Mutating a minibinder against a Streptomyces KstR2 repressor domain

The starting design is a 66-residue minibinder that lays two helices against its target, the HTH-type transcriptional repressor KstR2 C-terminal domain-containing protein from Streptomyces.

Target sequence: MGPLLSRARQIADLDTDPLLRLRLLSESLPSIIFRRLDHIWVYEHGYRSPSGAELKTLLGKRSDFGQVISGLLTEAVDQGTFRAMPPRLATLQFLNLHNHTYQWVRTDGQWDAAFLSREYCATLFRGSGAPDHALPKLEKQAEAFKHDHPELPLDPEAGWNPPPAT

Starting design: DSPALERRIEELMRDYNAEHARLMAKLNASPPGSPEARGYKAAIIRALHKLIMQAFNADDLERFGN

Predicted complex (target, then binder):
Amino acid sequence: MGPLLSRARQIADLDTDPLLRLRLLSESLPSIIFRRLDHIWVYEHGYRSPSGAELKTLLGKRSDFGQVISGLLTEAVDQGTFRAMPPRLATLQFLNLHNHTYQWVRTDGQWDAAFLSREYCATLFRGSGAPDHALPKLEKQAEAFKHDHPELPLDPEAGWNPPPAT
Amino acid sequence: DSPALERRIEELMRDYNAEHARLMAKLNASPPGSPEARGYKAAIIRALHKLIMQAFNADDLERFGN
């Protein structure tokens, strides 16, 4: 969660369109949870329980991410790209869709983070009023960003293998 | 910081710790590398995922819910 939250702040601070920032953050979230919860808590902690304090720290960092999402959704409404929406409900819709993915997604499954993010954002942004032509353009922008900014990987441990048992 | 969220997190941790302890006892009683041991390890991972997702949901509802 720590590298994801630091990356989230970097992406949120970009001088770019809020839809692009949302799309980049959307891709970051499933990748990290998909890979890191299994590896961090199982391999690094030897099947031990997280403490209550560790869980509260995780929740606080995730709540900060939710505030970033809420701010970007508000920017899109203020710009007129999105229709007027209750900001708390729009934030819940975004977070719940991505959170629920953790219950069924498999690390060896057919849908990677980029595919899921593209599909989720297409659904959410079109439902929020984004014009049809904006969605293919957004995907080109997201791919260009990933090519142009290798220092800001959306999955900062993409290709990472768990540490070997030593 | 919400007293209702804290109570919910405490409930989730209590339920999870009980399940974790139960699964660890079964894992420790299983032959190493057996299908039984692999099953209990997978169940421990699933219990952890359930705890994290329930905690995320509780926190989201507190901050953004009605």

The binder's first helix runs past target L55 and L59 and along the target loop from Y47 to P50. Its second helix stretches from target Y47, across L59 and R62, to a helical patch around target L92 and L95. All structures and binding outcomes here come from computation, and none from measurement. Each step mutates the baseline, meaning the best design so far, and is judged against it. Mutations always refer to the binder.

1. M24L changes a first-helix methionine that only grazes target Y47. Is this variant predicted to improve on the baseline?

Prediction: No, the two are roughly equal, and the baseline stays. Leucine also just brushes target Y47, while elsewhere binder M53 picks up target Q103. So marginal a contact probably cannot distinguish two similar hydrophobic side chains.

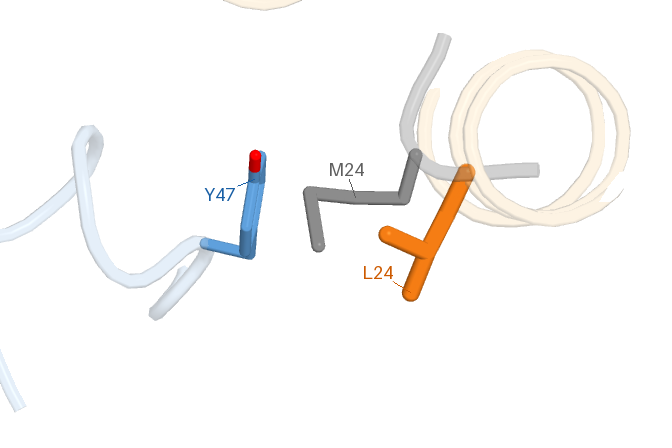
M24L beside target Y47, with the old side chain in gray, the new one in orange and the target in blue. Throughout, dashed lines are the polar contacts of just the one model drawn; the text counts only contacts that most of the models share.

2. K41E reverses the charge of a second-helix lysine that rests against target Y47. Should it be considered a gain-of-binding mutation?

Prediction: No, its computed effect is neutral, and it is not kept. Glutamate leans on the same tyrosine, which suggests that the contact uses the carbon stem of the side chain and depends little on its charge.

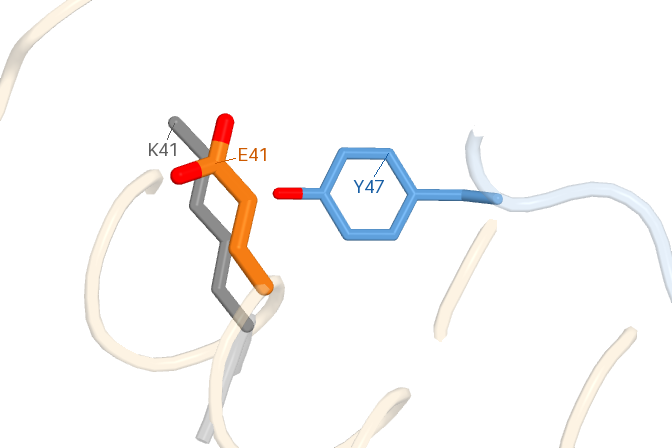
K41E next to target Y47.

3. K41F puts an aromatic ring in place of that lysine on target Y47. Does the variant retain, exceed or fall short of the baseline's binding?

Prediction: It falls short in the model and is dropped. Phenylalanine still meets target Y47, but binder H20 loses its hold on target Y47, R48 and S49, while binder Y16 gains a hydrogen bond to S49. The rigid ring may disturb how this loop sits against the first helix.

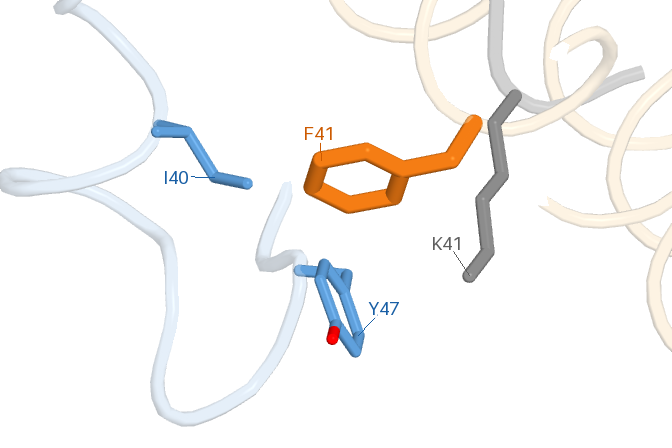
K41F with target I40 and Y47.

4. K41R keeps the positive charge of the lysine lying against target Y47. If this were the only difference from the baseline, would binding remain the same?

Prediction: Yes, it is expected to stay about the same, so lysine remains. Arginine preserves the tyrosine contact. A long, flexible side chain of either charge seems sufficient here.

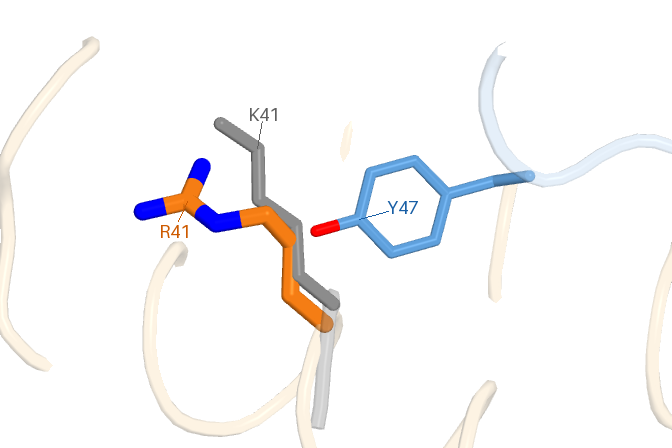
K41R alongside target Y47.

5. H20Q replaces a first-helix histidine that touches target R48 and hydrogen-bonds to target S49 and the backbone of Y47. What outcome would you anticipate?

Prediction: Essentially no change in modelled binding, and histidine stays. Glutamine keeps only the backbone bond, and binder E6 gains a salt bridge to target K56. Either that backbone bond is the useful part, or the new bridge offsets the losses.

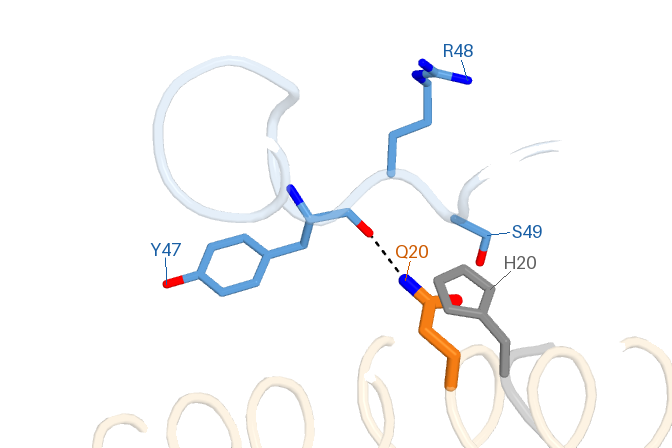
H20Q with target Y47, R48 and S49.

6. I45V shortens a second-helix isoleucine that sits against target V42. Is the variant predicted to be an improvement?

Prediction: No, it is about level with the baseline and is not adopted. Valine still reaches target V42, and binder F56 adds a contact with target F34. The smaller branched side chain appears to do the same job.

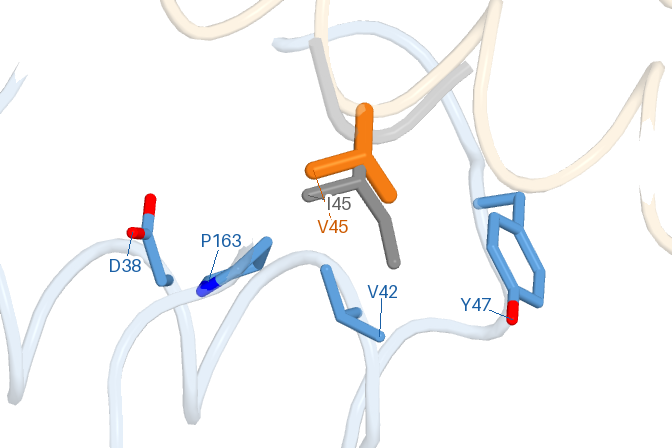
I45V among target D38, V42, Y47 and P163.

7. Y16H exchanges a first-helix tyrosine, which lies over target S49 and P50, for histidine. Does this count as a gain-of-binding mutation?

Prediction: Yes, it gains predicted binding and becomes the baseline. Histidine hydrogen-bonds to target S49. Binder M13 now reaches target S51 and G52, and binder I45 reaches target H39. A smaller polar ring plausibly suits the serine and lets the helix settle against the loop.

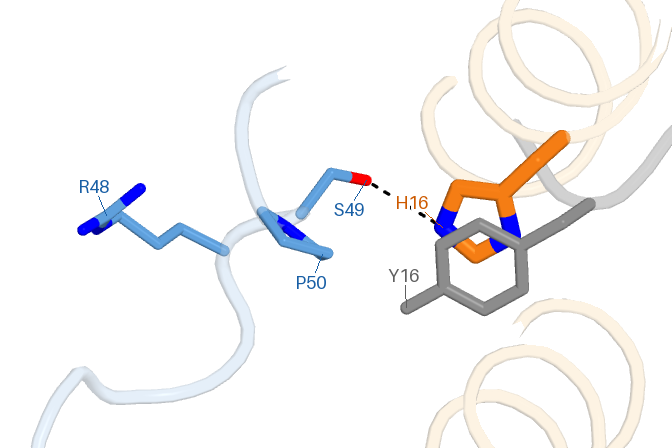
Y16H with target R48, S49 and P50.

8. F56W enlarges a second-helix phenylalanine that contacts target L58, L59 and R62. Does the variant match, surpass or trail the baseline?

Prediction: It trails in computed binding and is set aside. Tryptophan keeps target L59 and R62 but trades L58 for F34 and L37, and binder E6 pairs with target K56. The larger ring may fit awkwardly, even though it finds new neighbors.

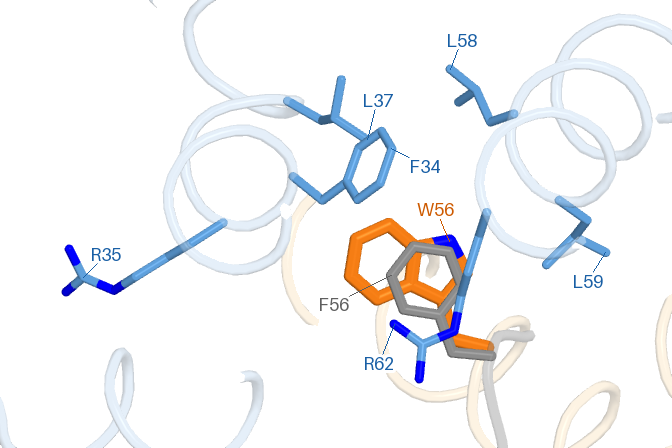
F56W amid target F34, L37, L58, L59 and R62.

9. I9V and L51E come together. Binder I9, on the first helix, touches target L55, and binder L51, on the second, touches target P50 and L55. With only these differences, would binding stay the same?

Prediction: No, it is expected to fall sharply, and neither mutation is kept. Valine merely skims target L55 and L59, and glutamate hardly reaches target P50 and L55. Thinning a hydrophobic contact and placing a charge beside it could both hurt, and their shares cannot be separated.

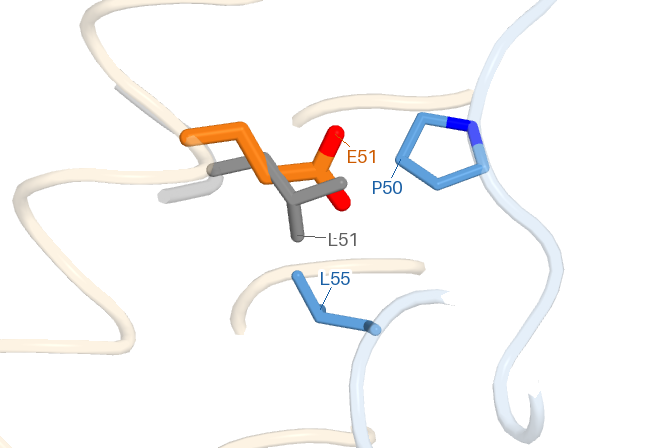
L51E near target P50 and L55.

10. K41M replaces the lysine on target Y47, while A55W replaces a second-helix alanine nestled against target L55 and L59. What would you expect of the pair?

Prediction: A steep decline in predicted binding, so the baseline stands. The model cannot place this binder reliably, leaving no new contacts to read. Tryptophan may be too large for the alanine's space, although neither mutation is tested alone.

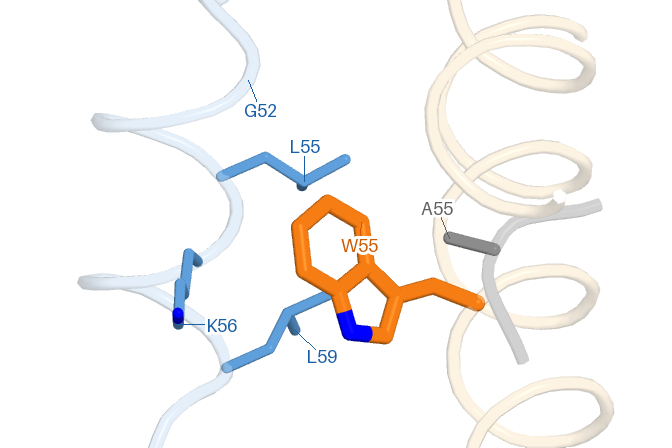
A55W with target G52, L55, K56 and L59.

11. D60E lengthens a second-helix aspartate that forms a salt bridge with target R62 and touches target L92. Is it predicted to do better than the baseline?

Prediction: No, it is a setback, and aspartate stays. Glutamate keeps the salt bridge and lies against target R62, but leaves L92, and binder F56 loses target L58. The longer side chain probably holds the charge in a less suitable place.

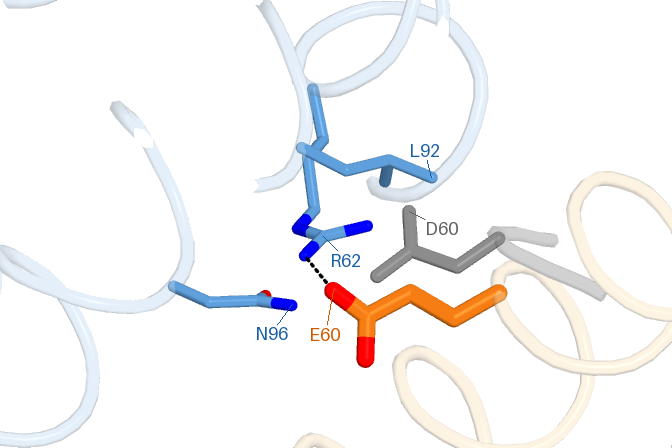
D60E with target R62, L92 and N96.

12. L5Y changes a first-helix leucine with no lasting target contact, and F56I changes the phenylalanine on target L58, L59 and R62. Should the pair be considered a gain in binding?

Prediction: Yes, modelled binding improves, and both mutations enter the baseline. Tyrosine lightly brushes target L59, and isoleucine sits against target I33 and R62. Binder D60 gains target L95 and binder F64 gains target Q67, while binder M13 loses target S51 and G52 and binder I45 loses target D38. A more compact residue at 56 may help seat the end of the second helix, but the credit belongs to the pair.

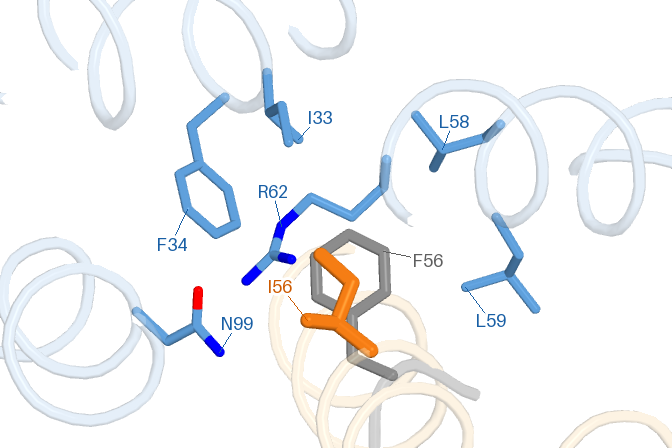
F56I among target I33, F34, L58, L59, R62 and N99.

13. Y5H replaces the tyrosine grazing target L59, and I56F restores phenylalanine where isoleucine meets target I33 and R62. Does this variant retain, exceed or fall short of the baseline's binding?

Prediction: It is computed to fall short and is discarded. Histidine finds no stable partner, phenylalanine returns to target L58, L59 and R62, and binder M53 loses target F34. This fits a preference for isoleucine at 56, but tyrosine at 5 could matter too, since both positions change again.

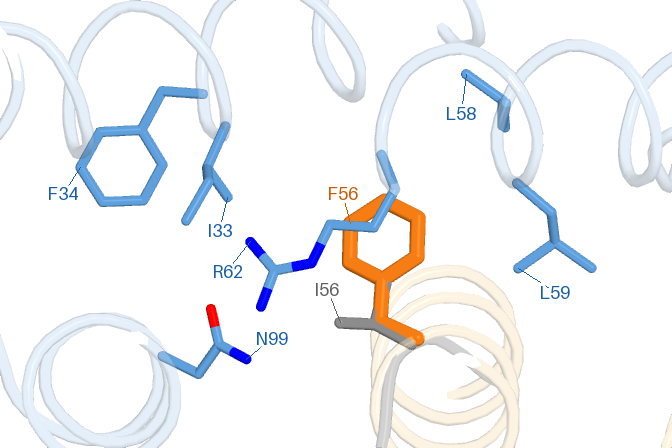
I56F with target I33, F34, L58, L59, R62 and N99.

14. D60E is now made in a baseline whose aspartate bridges to target R62, touches L95 and hydrogen-bonds to N99. With this as the sole difference, would binding hold steady?

Prediction: No, it is expected to decrease, so aspartate remains. Glutamate keeps all these interactions, and binder I45 regains target D38. The contacts do not explain the decline, though it agrees with step 11 in favoring the shorter acid.

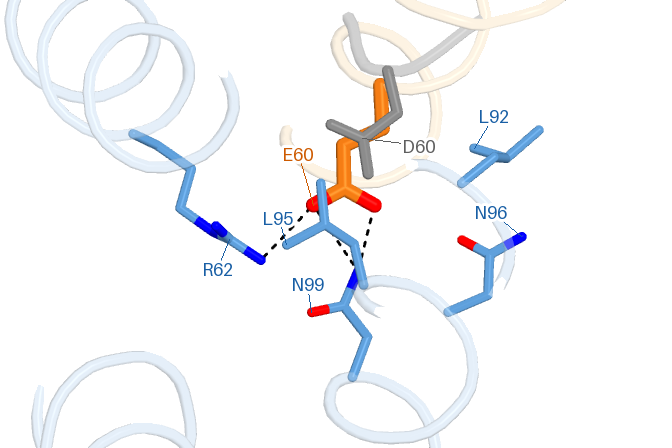
D60E beside target R62, L92, L95, N96 and N99.

15. I45A trims the isoleucine on target V42 and Y47. F64M replaces a phenylalanine at the end of the second helix that nests among target G66, Q67, T91, L92 and L95 and makes a backbone hydrogen bond to R88. What outcome would you anticipate?

Prediction: A large loss of modelled binding, and neither mutation is kept. Alanine scarcely reaches target D38, and methionine only grazes target R88. Binder D60 loses target L95 and N99 and binder I52 loses target L58, despite new contacts for binder M13 and L51. Removing the broadly engaged ring is a plausible cause, but the alanine may also contribute.

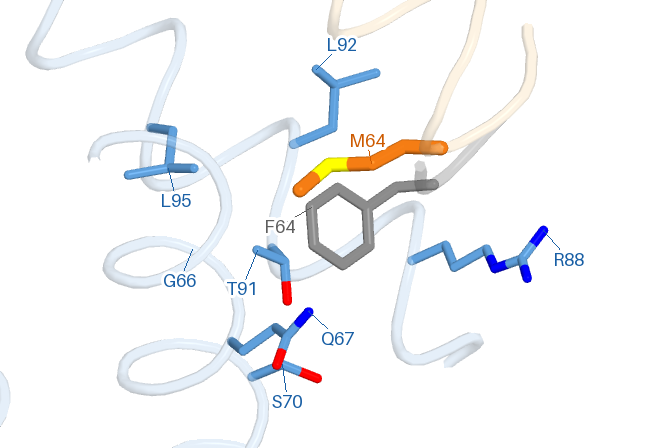
F64M with target G66, Q67, R88, T91, L92 and L95.

16. D60M puts an uncharged methionine in place of the aspartate that engages target R62, L95 and N99. Is this predicted to improve on the baseline?

Prediction: No, it is far worse and is dropped. Methionine lies against target L92 and L95 but loses the salt bridge and hydrogen bond. Binder I52 and M53 also let go of target L58 and N99, respectively, while binder M13 and L51 gain contacts. Hydrophobic packing apparently cannot stand in for the acid's polar interactions.

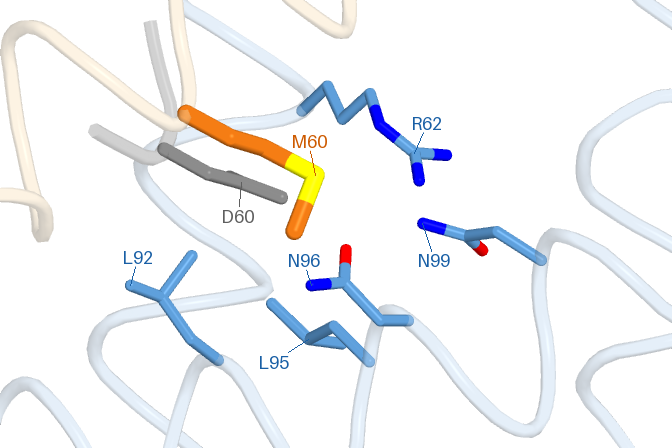
D60M among target R62, L92, L95, N96 and N99.

17. L48I moves the branch point of a second-helix leucine that touches target W41 and P50. Should it be called a gain-of-binding mutation?

Prediction: No, the computed effect is neutral, and leucine stays. Isoleucine keeps target W41 and gives up P50, suggesting some tolerance for the shape of this hydrophobic residue.

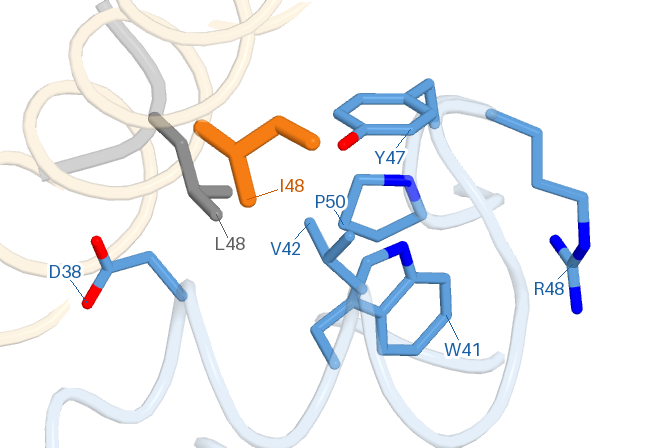
L48I with target W41, V42, Y47 and P50.

18. D59I swaps a second-helix aspartate, which rests on target L59, for isoleucine. Does the variant equal, exceed or fall below the baseline?

Prediction: It exceeds the baseline in predicted binding and takes its place. Isoleucine contacts target L59, R62 and S63. Binder I9 gains target L59, binder R63 hydrogen-bonds to target S63, and binder F64 settles against target R88, though binder M53 loses target F34. A nonpolar side chain likely suits the leucine and the arginine's carbon stem better than a carboxylate does.

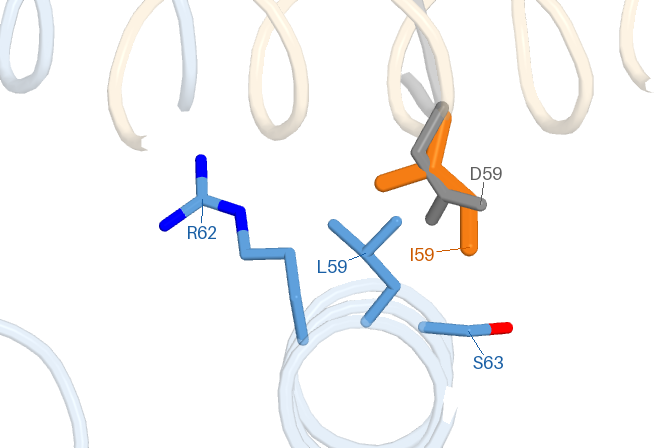
D59I with target L59, R62 and S63.

19. M24I places a branched side chain where methionine makes glancing contact with target Y47. If nothing else differed, would binding remain the same?

Prediction: Yes, modelled binding is about the same, and the baseline is unchanged. Isoleucine touches the tyrosine just as faintly, so, as in step 1, the position appears peripheral.

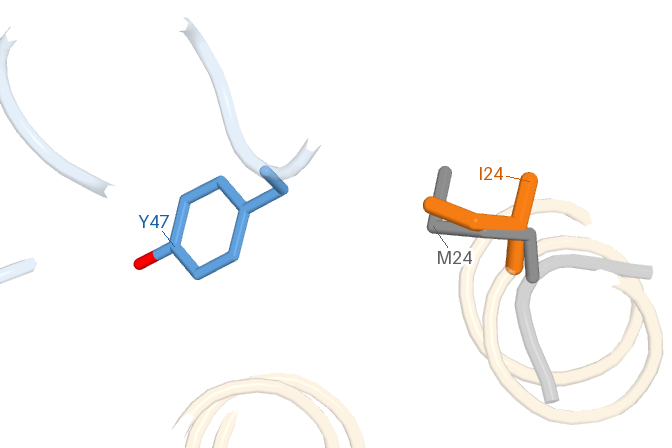
M24I beside target Y47.

The best design overall comes from step 18. It carries L5Y, Y16H, F56I and D59I, has a confidently modelled interface, and is predicted to bind far better than the starting design.

Final design: DSPAYERRIEELMRDHNAEHARLMAKLNASPPGSPEARGYKAAIIRALHKLIMQAINAIDLERFGN

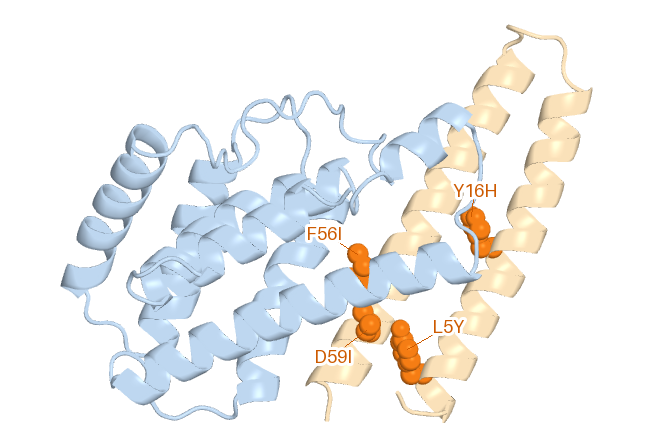
The whole final complex, with the target in pale blue, the binder in pale orange and the side chains that differ from the start as orange spheres.

Against this target, the predictions favor a second helix that sets a short acid among hydrophobic side chains. Binder D60 pairs with target R62 and hydrogen-bonds to target N99, and it does better than either glutamate or methionine. Next door, binder position 59 favors isoleucine over aspartate. Isoleucine is also favored at 56, at least together with tyrosine at 5. Binder F64 covers the patch around target L92 and L95, and binder I9, L51 and A55 cover target P50 and L59. An aromatic ring at 64, hydrophobic residues at 9, 45 and 51, and a small one at 55 look worth keeping, although the losses at these positions all come from paired mutations.

Along the target loop from Y47 to P50, the predictions favor hydrogen-bonding side chains on the first helix, with histidine at binder position 16 and histidine or glutamine at 20. Binder positions 24, 45 and 48 accept similar hydrophobic residues, and 41 accepts either charge. The changes to avoid are phenylalanine at 41, tryptophan at 56 and a longer or uncharged replacement at 60, along with, less certainly, bulk at 55 and a charge at 51.